# Designing a minibinder against 2,3-dihydroxybiphenyl 1,2-dioxygenase

The target is 2,3-dihydroxybiphenyl 1,2-dioxygenase from Actinomycetes, an enzyme that cleaves aromatic rings. The site combines strands and loops, with hydrophobic, polar and charged side chains.

Target sequence: MEIVGLGYMGLESKNTEGWRTYAPEVLGMAVRPSDGPALLLRMDDRNHRIAIRPGDRDRLSYIGWELLNRPAWEEALQILAAEGYAPEIADPGLREERAVHAMAWIHGPDDVRHEFYYGHGFDSHTFLPGRPHNGFVTGEGGFGHVVLTVPAWTDELNHFIEDVLKFKWFGSGADTGKRRFYRPRRNHRTHAIGYSIVPGVLGLQHVGIEVHDLDDVGIAYDRVLERGDPLMATLGRHTQDPVISFYAFTPSGFPLEYINAGVEDSEVHPFVEGKPESLSIWGHKFNPDAPKPSTMYSAAESVTSDS

Starting binder, 69 residues: MSEKVKEFLEVMDPDTFMALYYGKAVNEDLDELKEFFREEFSSDPALAPFVSDDPEEYDEFMDELFEVF

This is the structural model for those sequences.
Amino acid sequence: MEIVGLGYMGLESKNTEGWRTYAPEVLGMAVRPSDGPALLLRMDDRNHRIAIRPGDRDRLSYIGWELLNRPAWEEALQILAAEGYAPEIADPGLREERAVHAMAWIHGPDDVRHEFYYGHGFDSHTFLPGRPHNGFVTGEGGFGHVVLTVPAWTDELNHFIEDVLKFKWFGSGADTGKRRFYRPRRNHRTHAIGYSIVPGVLGLQHVGIEVHDLDDVGIAYDRVLERGDPLMATLGRHTQDPVISFYAFTPSGFPLEYINAGVEDSEVHPFVEGKPESLSIWGHKFNPDAPKPSTMYSAAESVTSDS
Amino acid sequence: MSEKVKEFLEVMDPDTFMALYYGKAVNEDLDELKEFFREEFSSDPALAPFVSDDPEEYDEFMDELFEVF
């Protein structure tokens, strides 16, 4: 199938209301009015990119993969069915809630609800950031990236990502196999989805959001420090994907990486993988007082289902 | 906290921290987890110097490291 990018995500949260100030003041996102209990976040001209729903726990509820059009979406459903996934088609109410023309979902081998859609709705109001801000990198790359933890790299999960979704592997983990980063073939981000393999662990490890201007990373960092939001890691620069970023906890109990200067990986300008001596050139110092991430869970726990 | 563990915490990255933290918090077989991390750390040039060839030294290092979390 031909996936365009990671178009949206949904969360269950014990602190949905905390996002009303965090999203605009720290991240620069806009809070979109909603008739339901969900808090909807805008990053661009699309209806929303992130949906947050009140609940008794902090969990990734779903991720949405954008397809180009109806023929591409119908082909994707045929492929998923042929591979033994039982894709369920969204009713009109759920399509309206997601603000898409059509969507179908599966339960992935990573314990995540994967949604496949086309016709991402636009908002009639011009996107204005929630604070003075130079905007988000959301073009062909989608809203950013997610990193998940899985207890093992199974043949089924490998087949799903590489052969069913047709994602291109970005990062080396060849001999260890403990970290893997993937992108849709048309996506210019180095990755849209990553996996960390840790025995007995599932769930959302972190989310990455990219901004156009380095000053917006610096301002967000100052805002985190002023508010007292917990850091997981200080401002720094990765070696292999040399973004400038920091990691801070959201109101929903997961680290968000706030990023400038993403490297592209395309057929025209291929990224050449190295094996660096360190994962960061500078910074990214761990905060030993960081709270426990609440979106990760034991592999023996029940899966959160959501729609 | 020993100086070796303090130095390790100064050089580890966010993904390694998350793996250690959640691995210890949710995995009941800590010996299996220690062996997993021996392999994980040995593959990272920044972390490999902390992996002792002496199994007892490694076991003690990991016990102390898990006490951080």

The binder's second helix lies against target residues including Gln205, Met232, Tyr247 and Pro293, while its third helix meets target Lys178, Arg179 and Pro199. All structures and binding outcomes here come from computation, not measurement. Each trial changes the baseline, meaning the best design so far.

## Trial 1: Met12 to Pro and Tyr22 to Asn

Binder Met12, in a loop, touches target Phe286, and Tyr22, in the binder's second helix, touches target Pro293 and Met296. Predicted affinity after both changes stands far above that of the starting design, and the pair is kept.

Pro12 rests on target Ser280 and forms a backbone hydrogen bond with it, while Asn22 retains Met296. Binder Glu10 gains a salt bridge to target Lys285. Proline may stiffen the loop, but this trial cannot divide the credit.

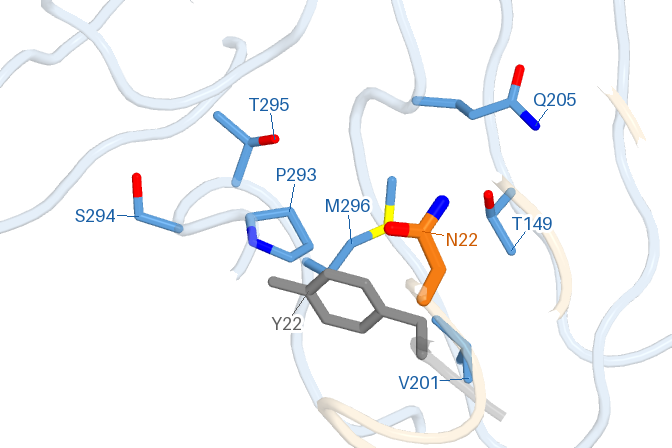
Tyr22 to Asn, with the old side chain gray, the new one orange, and target residues including Gln205, Pro293 and Met296 blue. Only one of the repeated predictions is pictured each time, with dashes for its possible hydrogen bonds; the description keeps to bonds found in a majority of the models.

## Trial 2: Pro14 to Ile and Val26 to Ser

In the binder's second helix, Pro14 meets target Tyr247 and His284, and Val26 sits among target Val201, Met296, Tyr297 and Ser298. Our calculations indicate that the changes strongly disfavor complex formation, so the baseline stays.

No reliable bound structure emerges. Either change could disturb the packing of this helix.

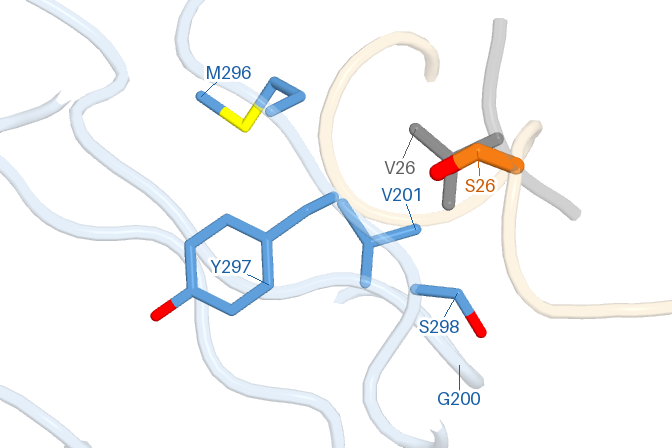
Val26 to Ser, laid onto the earlier design's pose, beside target Val201, Met296 and Tyr297.

## Trial 3: Val26 to Ser

Binder Val26 now changes alone, in the same patch around target Val201 and Tyr297. The modelled interaction loses a great deal of strength against the baseline, and the change is dropped.

The binder again cannot be placed with confidence. Serine is smaller and more polar than valine, so it probably leaves this largely hydrophobic patch poorly covered.

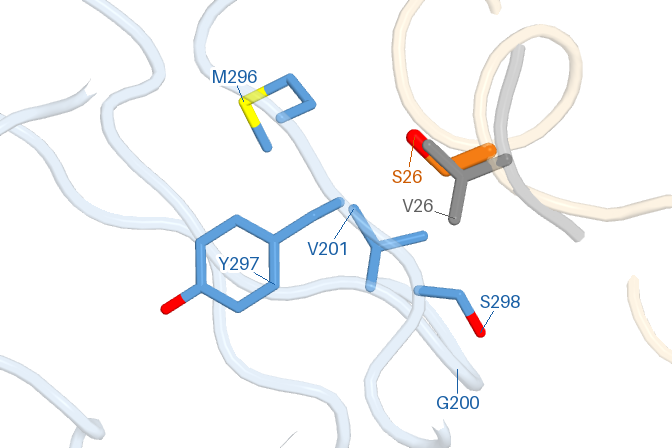
Val26 to Ser near target Val201, Met296, Tyr297 and Ser298.

## Trial 4: Phe36 to Asn

Phe36, in the binder's third helix, lies against target Lys178 and Pro199. Computed binding strength with asparagine seems lower than for the baseline, so phenylalanine stays.

Asn36 still touches Pro199 and hydrogen bonds to Lys178. That bond apparently does not repay the loss of the ring's broad nonpolar surface.

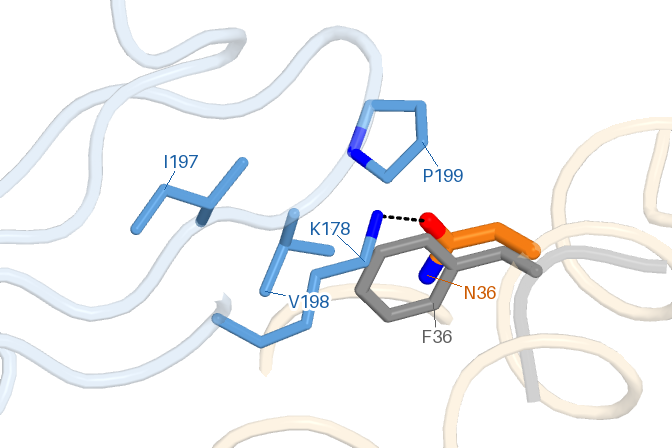
Phe36 to Asn near target Lys178, Ile197, Val198 and Pro199.

## Trial 5: Asp15 to Glu and Val68 to Ala

Binder Asp15, in the second helix, touches target Arg179, and binder Val68, in the fourth, only grazes target Phe286 and Pro288. The prediction for this pair is a large regression from the baseline, and neither change is kept.

There is no trustworthy complex to inspect. Glutamate extends the same charge farther, and alanine removes bulk that might support the binder's fold, but the cause is unresolved.

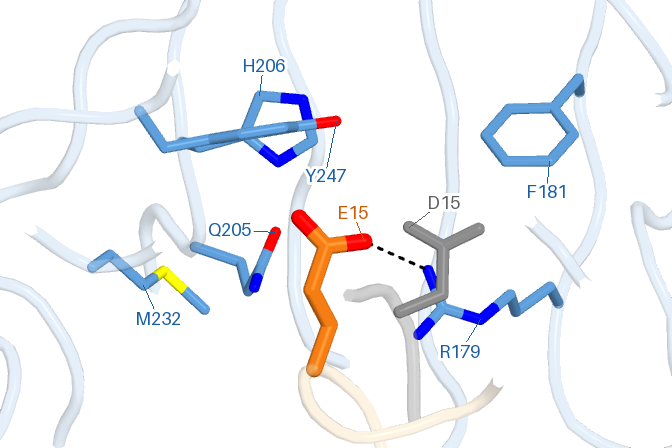
Asp15 to Glu near target Arg179, Phe181 and Gln205.

## Trial 6: Phe36 to Asp

An acidic side chain replaces the binder ring that rests on target Lys178 and Pro199. Predicted affinity after the change stands far below that of the baseline, which remains in place.

The bound position becomes uncertain. Aspartate could in principle pair with the lysine, but lost packing and the cost of burying a charge probably outweigh any attraction.

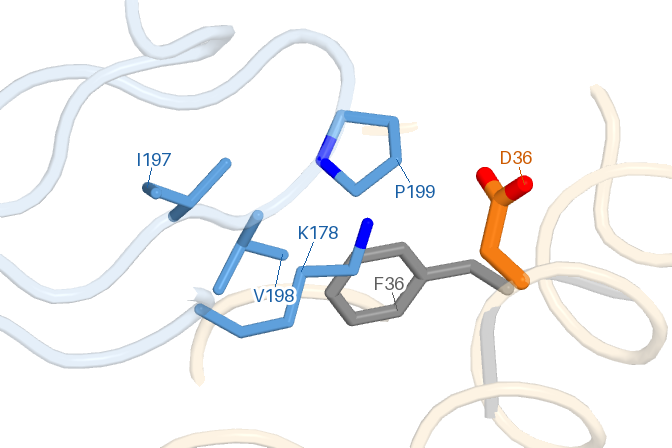
Phe36 to Asp, laid onto the earlier design's pose, beside target Lys178 and Pro199.

## Trial 7: Phe36 to Ile

Binder Phe36, against the same target lysine and proline, becomes a branched hydrophobic residue. Our calculations indicate that this strongly disfavors complex formation, and it is set aside.

No dependable arrangement is found. Hydrophobicity alone seems insufficient, and the replacements together suggest a need for phenylalanine's reach or flat shape.

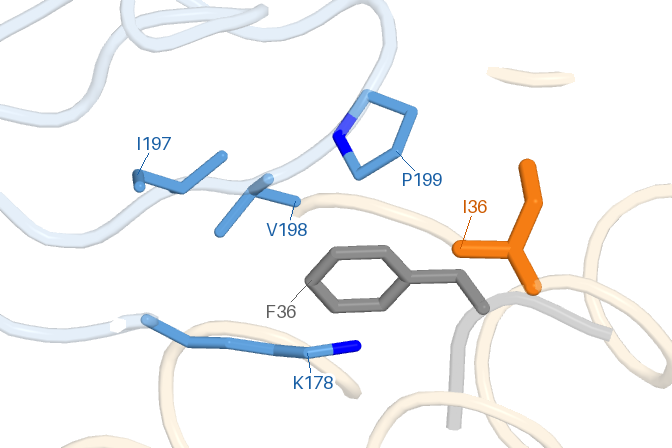
Phe36 to Ile near target Lys178, Ile197, Val198 and Pro199.

## Trial 8: Pro12 to Thr

Binder Pro12 touches target Ser280, and their backbones share a hydrogen bond. The threonine variant's predicted interaction loses much strength against the baseline, so proline stays.

The model gives no settled placement. Threonine allows more backbone freedom and may loosen the loop leading into the second helix.

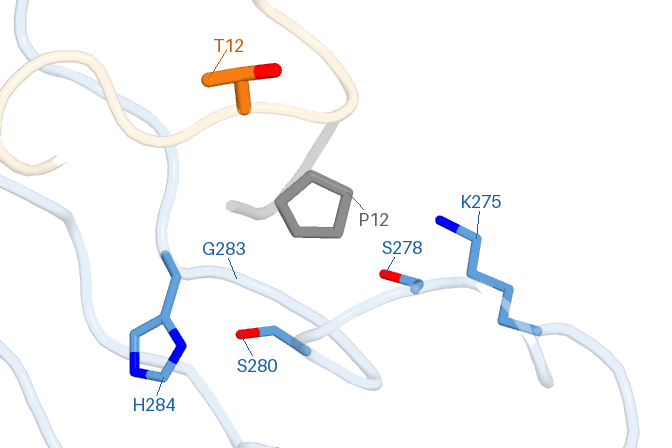
Pro12 to Thr, laid onto the earlier design's pose, beside target Ser278, Ser280 and His284.

## Trial 9: Ala25 to Asn

Ala25, in the binder's second helix, touches target Pro293. Computed binding strength with asparagine seems higher than for the baseline, and the change is carried forward.

Asn25 lies against target Lys292 instead. A longer, polar side chain may suit the lysine's surroundings, although no hydrogen bond is seen.

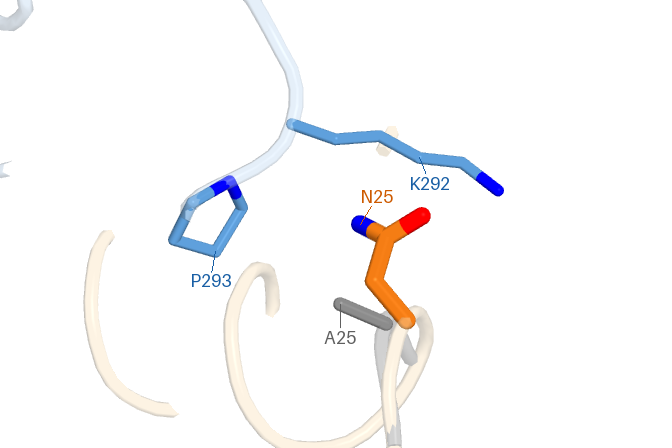
Ala25 to Asn near target Lys292 and Pro293.

## Trial 10: Tyr21 to Asp and Asn22 to Ile

Binder Tyr21, in the second helix, contacts target Met232 and the loop from Ala290 to Pro293, hydrogen bonding to that loop's backbone. Its neighbour Asn22 touches target Met296. The modelled result is a large regression from the baseline, and both changes are discarded.

Asp21 only brushes the loop, while Ile22 reaches target Val201, Pro293 and Met296. Trading a ring for a negative charge near backbone carbonyls may be costly, though isoleucine could also contribute.

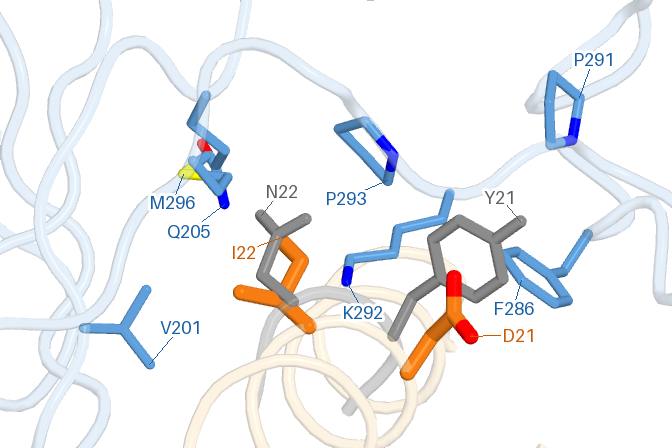
Tyr21 to Asp and Asn22 to Ile near target Val201, Pro291, Lys292, Pro293 and Met296.

## Trial 11: Pro14 to His and Tyr21 to Asn

Binder Pro14 meets target His238, Tyr247 and His284, while binder Tyr21 lies along the target loop around Pro291. Predicted affinity after these changes stands about level with that of the baseline, which is retained.

His14 hydrogen bonds to Tyr247 and adds contacts with target Met232, Ala233 and Leu279. Asn21 keeps only a hydrogen bond to the Pro291 backbone. Gains at one position may offset losses at the other, but neither is isolated.

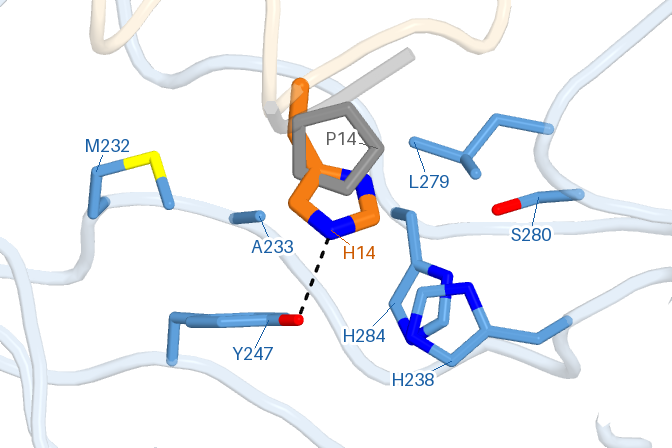
Pro14 to His near target Met232, Tyr247, Leu279 and His284.

## Trial 12: Val26 to Ser

With Asn25 now in the binder, its Val26 still contacts target Val201, Met296, Tyr297 and Ser298. Our calculations indicate that serine strongly disfavors complex formation here too, so valine stays.

Ser26 touches only Val201, and binder Phe36 loses contact with target Val198. This supports the inference that valine's nonpolar bulk anchors the end of the helix.

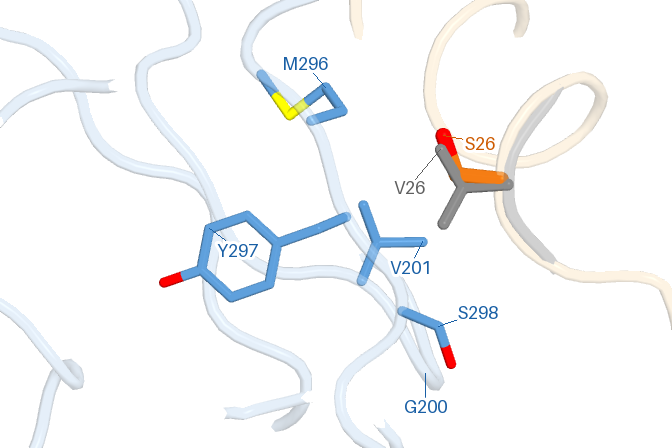
Val26 to Ser beside target Val201, Met296, Tyr297 and Ser298.

## Trial 13: Leu9 to Glu and Asp15 to Phe

Leu9, in the binder's first helix, lightly touches target Phe286, and binder Asp15 sits against target Arg179. The computed interaction loses a great deal of strength against the baseline, and the pair is dropped.

No clear binding mode results. Phenylalanine might crowd a partly polar region, or glutamate might unsettle the first helix.

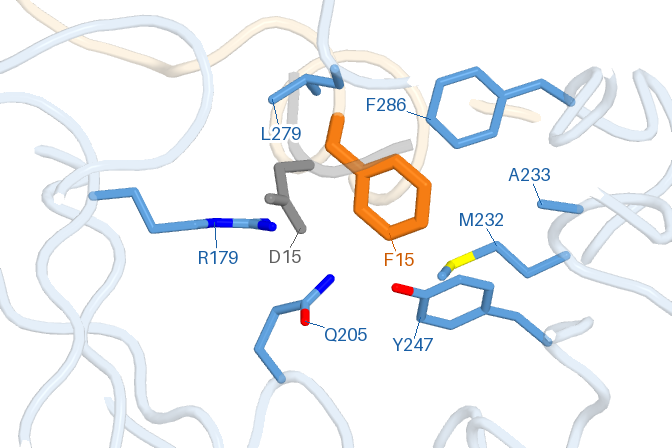
Asp15 to Phe near target Arg179, Gln205, Met232 and Tyr247.

## Trial 14: Phe17 to Ile and Asn27 to Phe

Phe17, in the binder's second helix, rests on target Phe286. Binder Asn27, in the following loop, hydrogen bonds to the backbone of target Pro199. Predicted binding strength for the variant seems far lower than for the baseline, so neither change is adopted.

The complex cannot be modelled reliably. The pair removes an aromatic ring from one position and a hydrogen-bonding amide from the other, and either loss could matter.

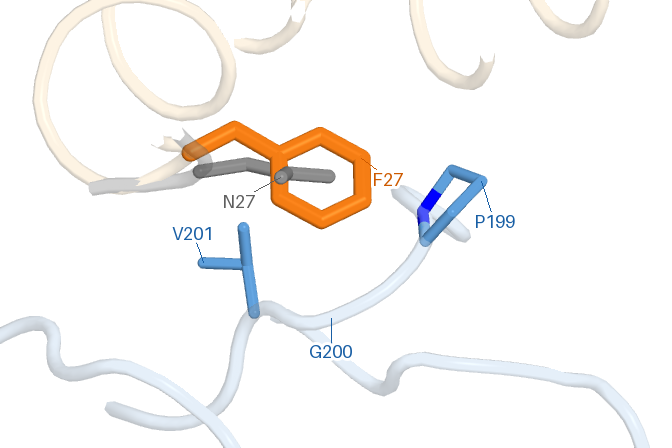
Asn27 to Phe near target Pro199, Gly200 and Val201.

## Trial 15: Asp15 to Glu and Phe69 to Leu

Binder Asp15 touches target Arg179, and Phe69, at the binder's C terminus, touches target Phe286. The prediction for this pair is an improvement on the baseline, and both changes are kept.

Glu15 reaches target Phe181 and hydrogen bonds to target Gln205, while Leu69 maintains the Phe286 contact. Binder Glu40 gains a salt bridge to Arg179, though binder Tyr21 loses some hold on the target loop. Glutamate's reach may help, but it also belongs to the unfavorable pair in trial 5 and cannot take sole credit.

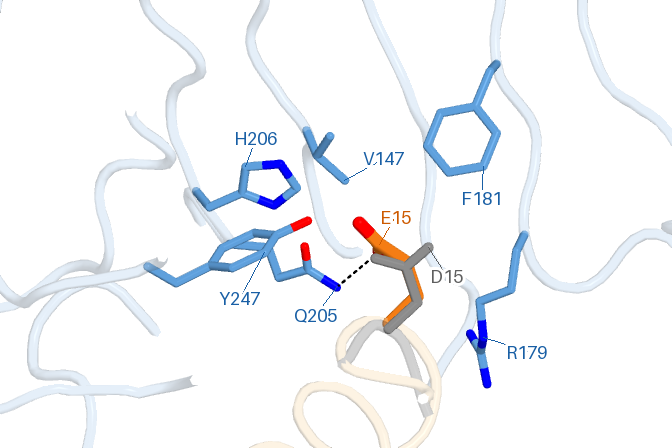
Asp15 to Glu beside target Arg179, Phe181, Gln205 and His206.

## Trial 16: Pro12 to Met

Binder Pro12, resting on target Ser280, returns to the original methionine. Predicted affinity after this change stands below that of the baseline, so proline is retained.

Met12 touches target Phe286, and binder Asp13 gains a salt bridge to target Arg179. However, binder Glu15 loses its hydrogen bond to target Gln205, and binder Tyr21 leaves Phe286. As with threonine, a more flexible loop may position the helix less well.

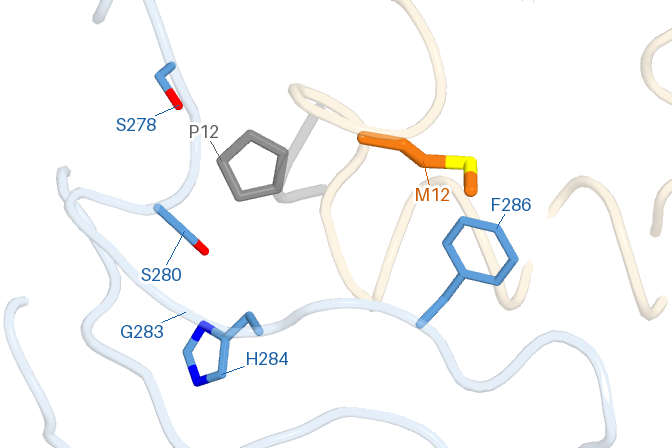
Pro12 to Met near target Ser280, His284 and Phe286.

## Trial 17: Pro12 to Met and Asn22 to Tyr

Binder Pro12 and Asn22, touching target Ser280 and Met296 respectively, both revert to their starting residues. The modelled interaction loses much strength against the baseline, which stays unchanged.

Met12 has no stable partner. Tyr22 contacts target Gln205, Pro293 and Met296 and hydrogen bonds to the Gln205 backbone, but binder Tyr21 loses packing against target Phe286 and Ala290. The drop exceeds that for methionine alone, suggesting that tyrosine's bulk displaces neighbouring contacts.

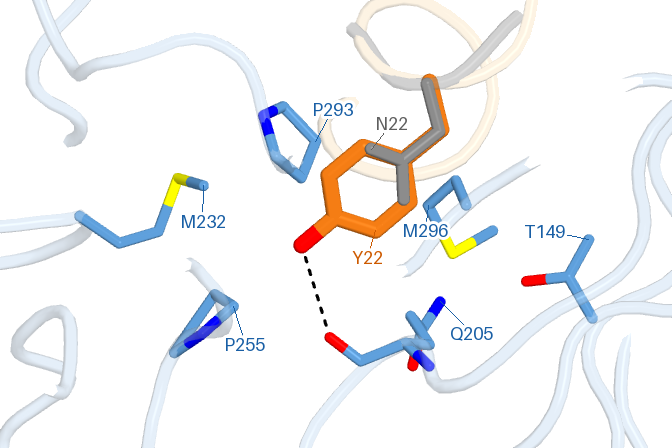
Asn22 to Tyr near target Gln205, Pro293 and Met296.

## The resulting design

The best design comes from trial 15 and is predicted to bind far better than the start. It carries Met12 to Pro, Asp15 to Glu, Tyr22 to Asn, Ala25 to Asn and Phe69 to Leu, and its interface is modelled with confidence.

Final sequence: MSEKVKEFLEVPDPETFMALYNGKNVNEDLDELKEFFREEFSSDPALAPFVSDDPEEYDEFMDELFEVL

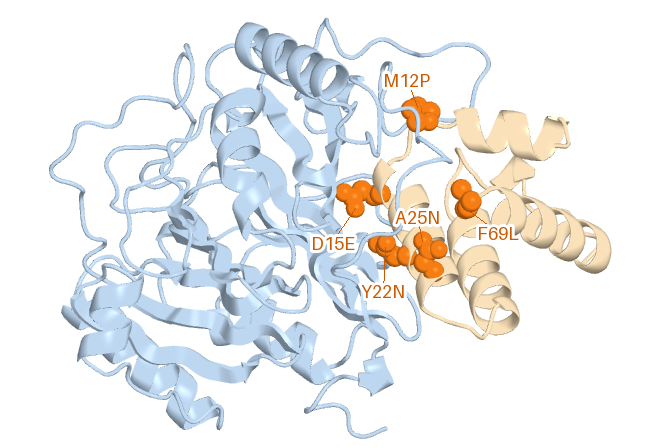
The whole final complex, with the target pale blue, the binder pale orange, and side chains that differ from the start as orange spheres.

## What this target wants from a binder

The predictions favor an interface carried by the binder's second helix and supported by its third. Single changes give the clearest preferences: nonpolar Val26 by target Val201 and Tyr297, aromatic Phe36 on target Lys178 and Pro199, rigid Pro12 beside target Ser280, and polar Asn25 against target Lys292.

Paired changes more tentatively favor compact Asn22 by target Met296, and Glu15 reaching target Gln205 when accompanied by Leu69. Binder Pro14, Phe17, Met18, Tyr21 and Asn27 supply further contacts, although His14 with Asn21 is predicted to serve about as well.

The predictions argue against serine at binder position 26, asparagine, aspartate or isoleucine at 36, threonine or methionine at 12, and probably tyrosine at 22. They also caution against trading established packing for a new hydrogen bond.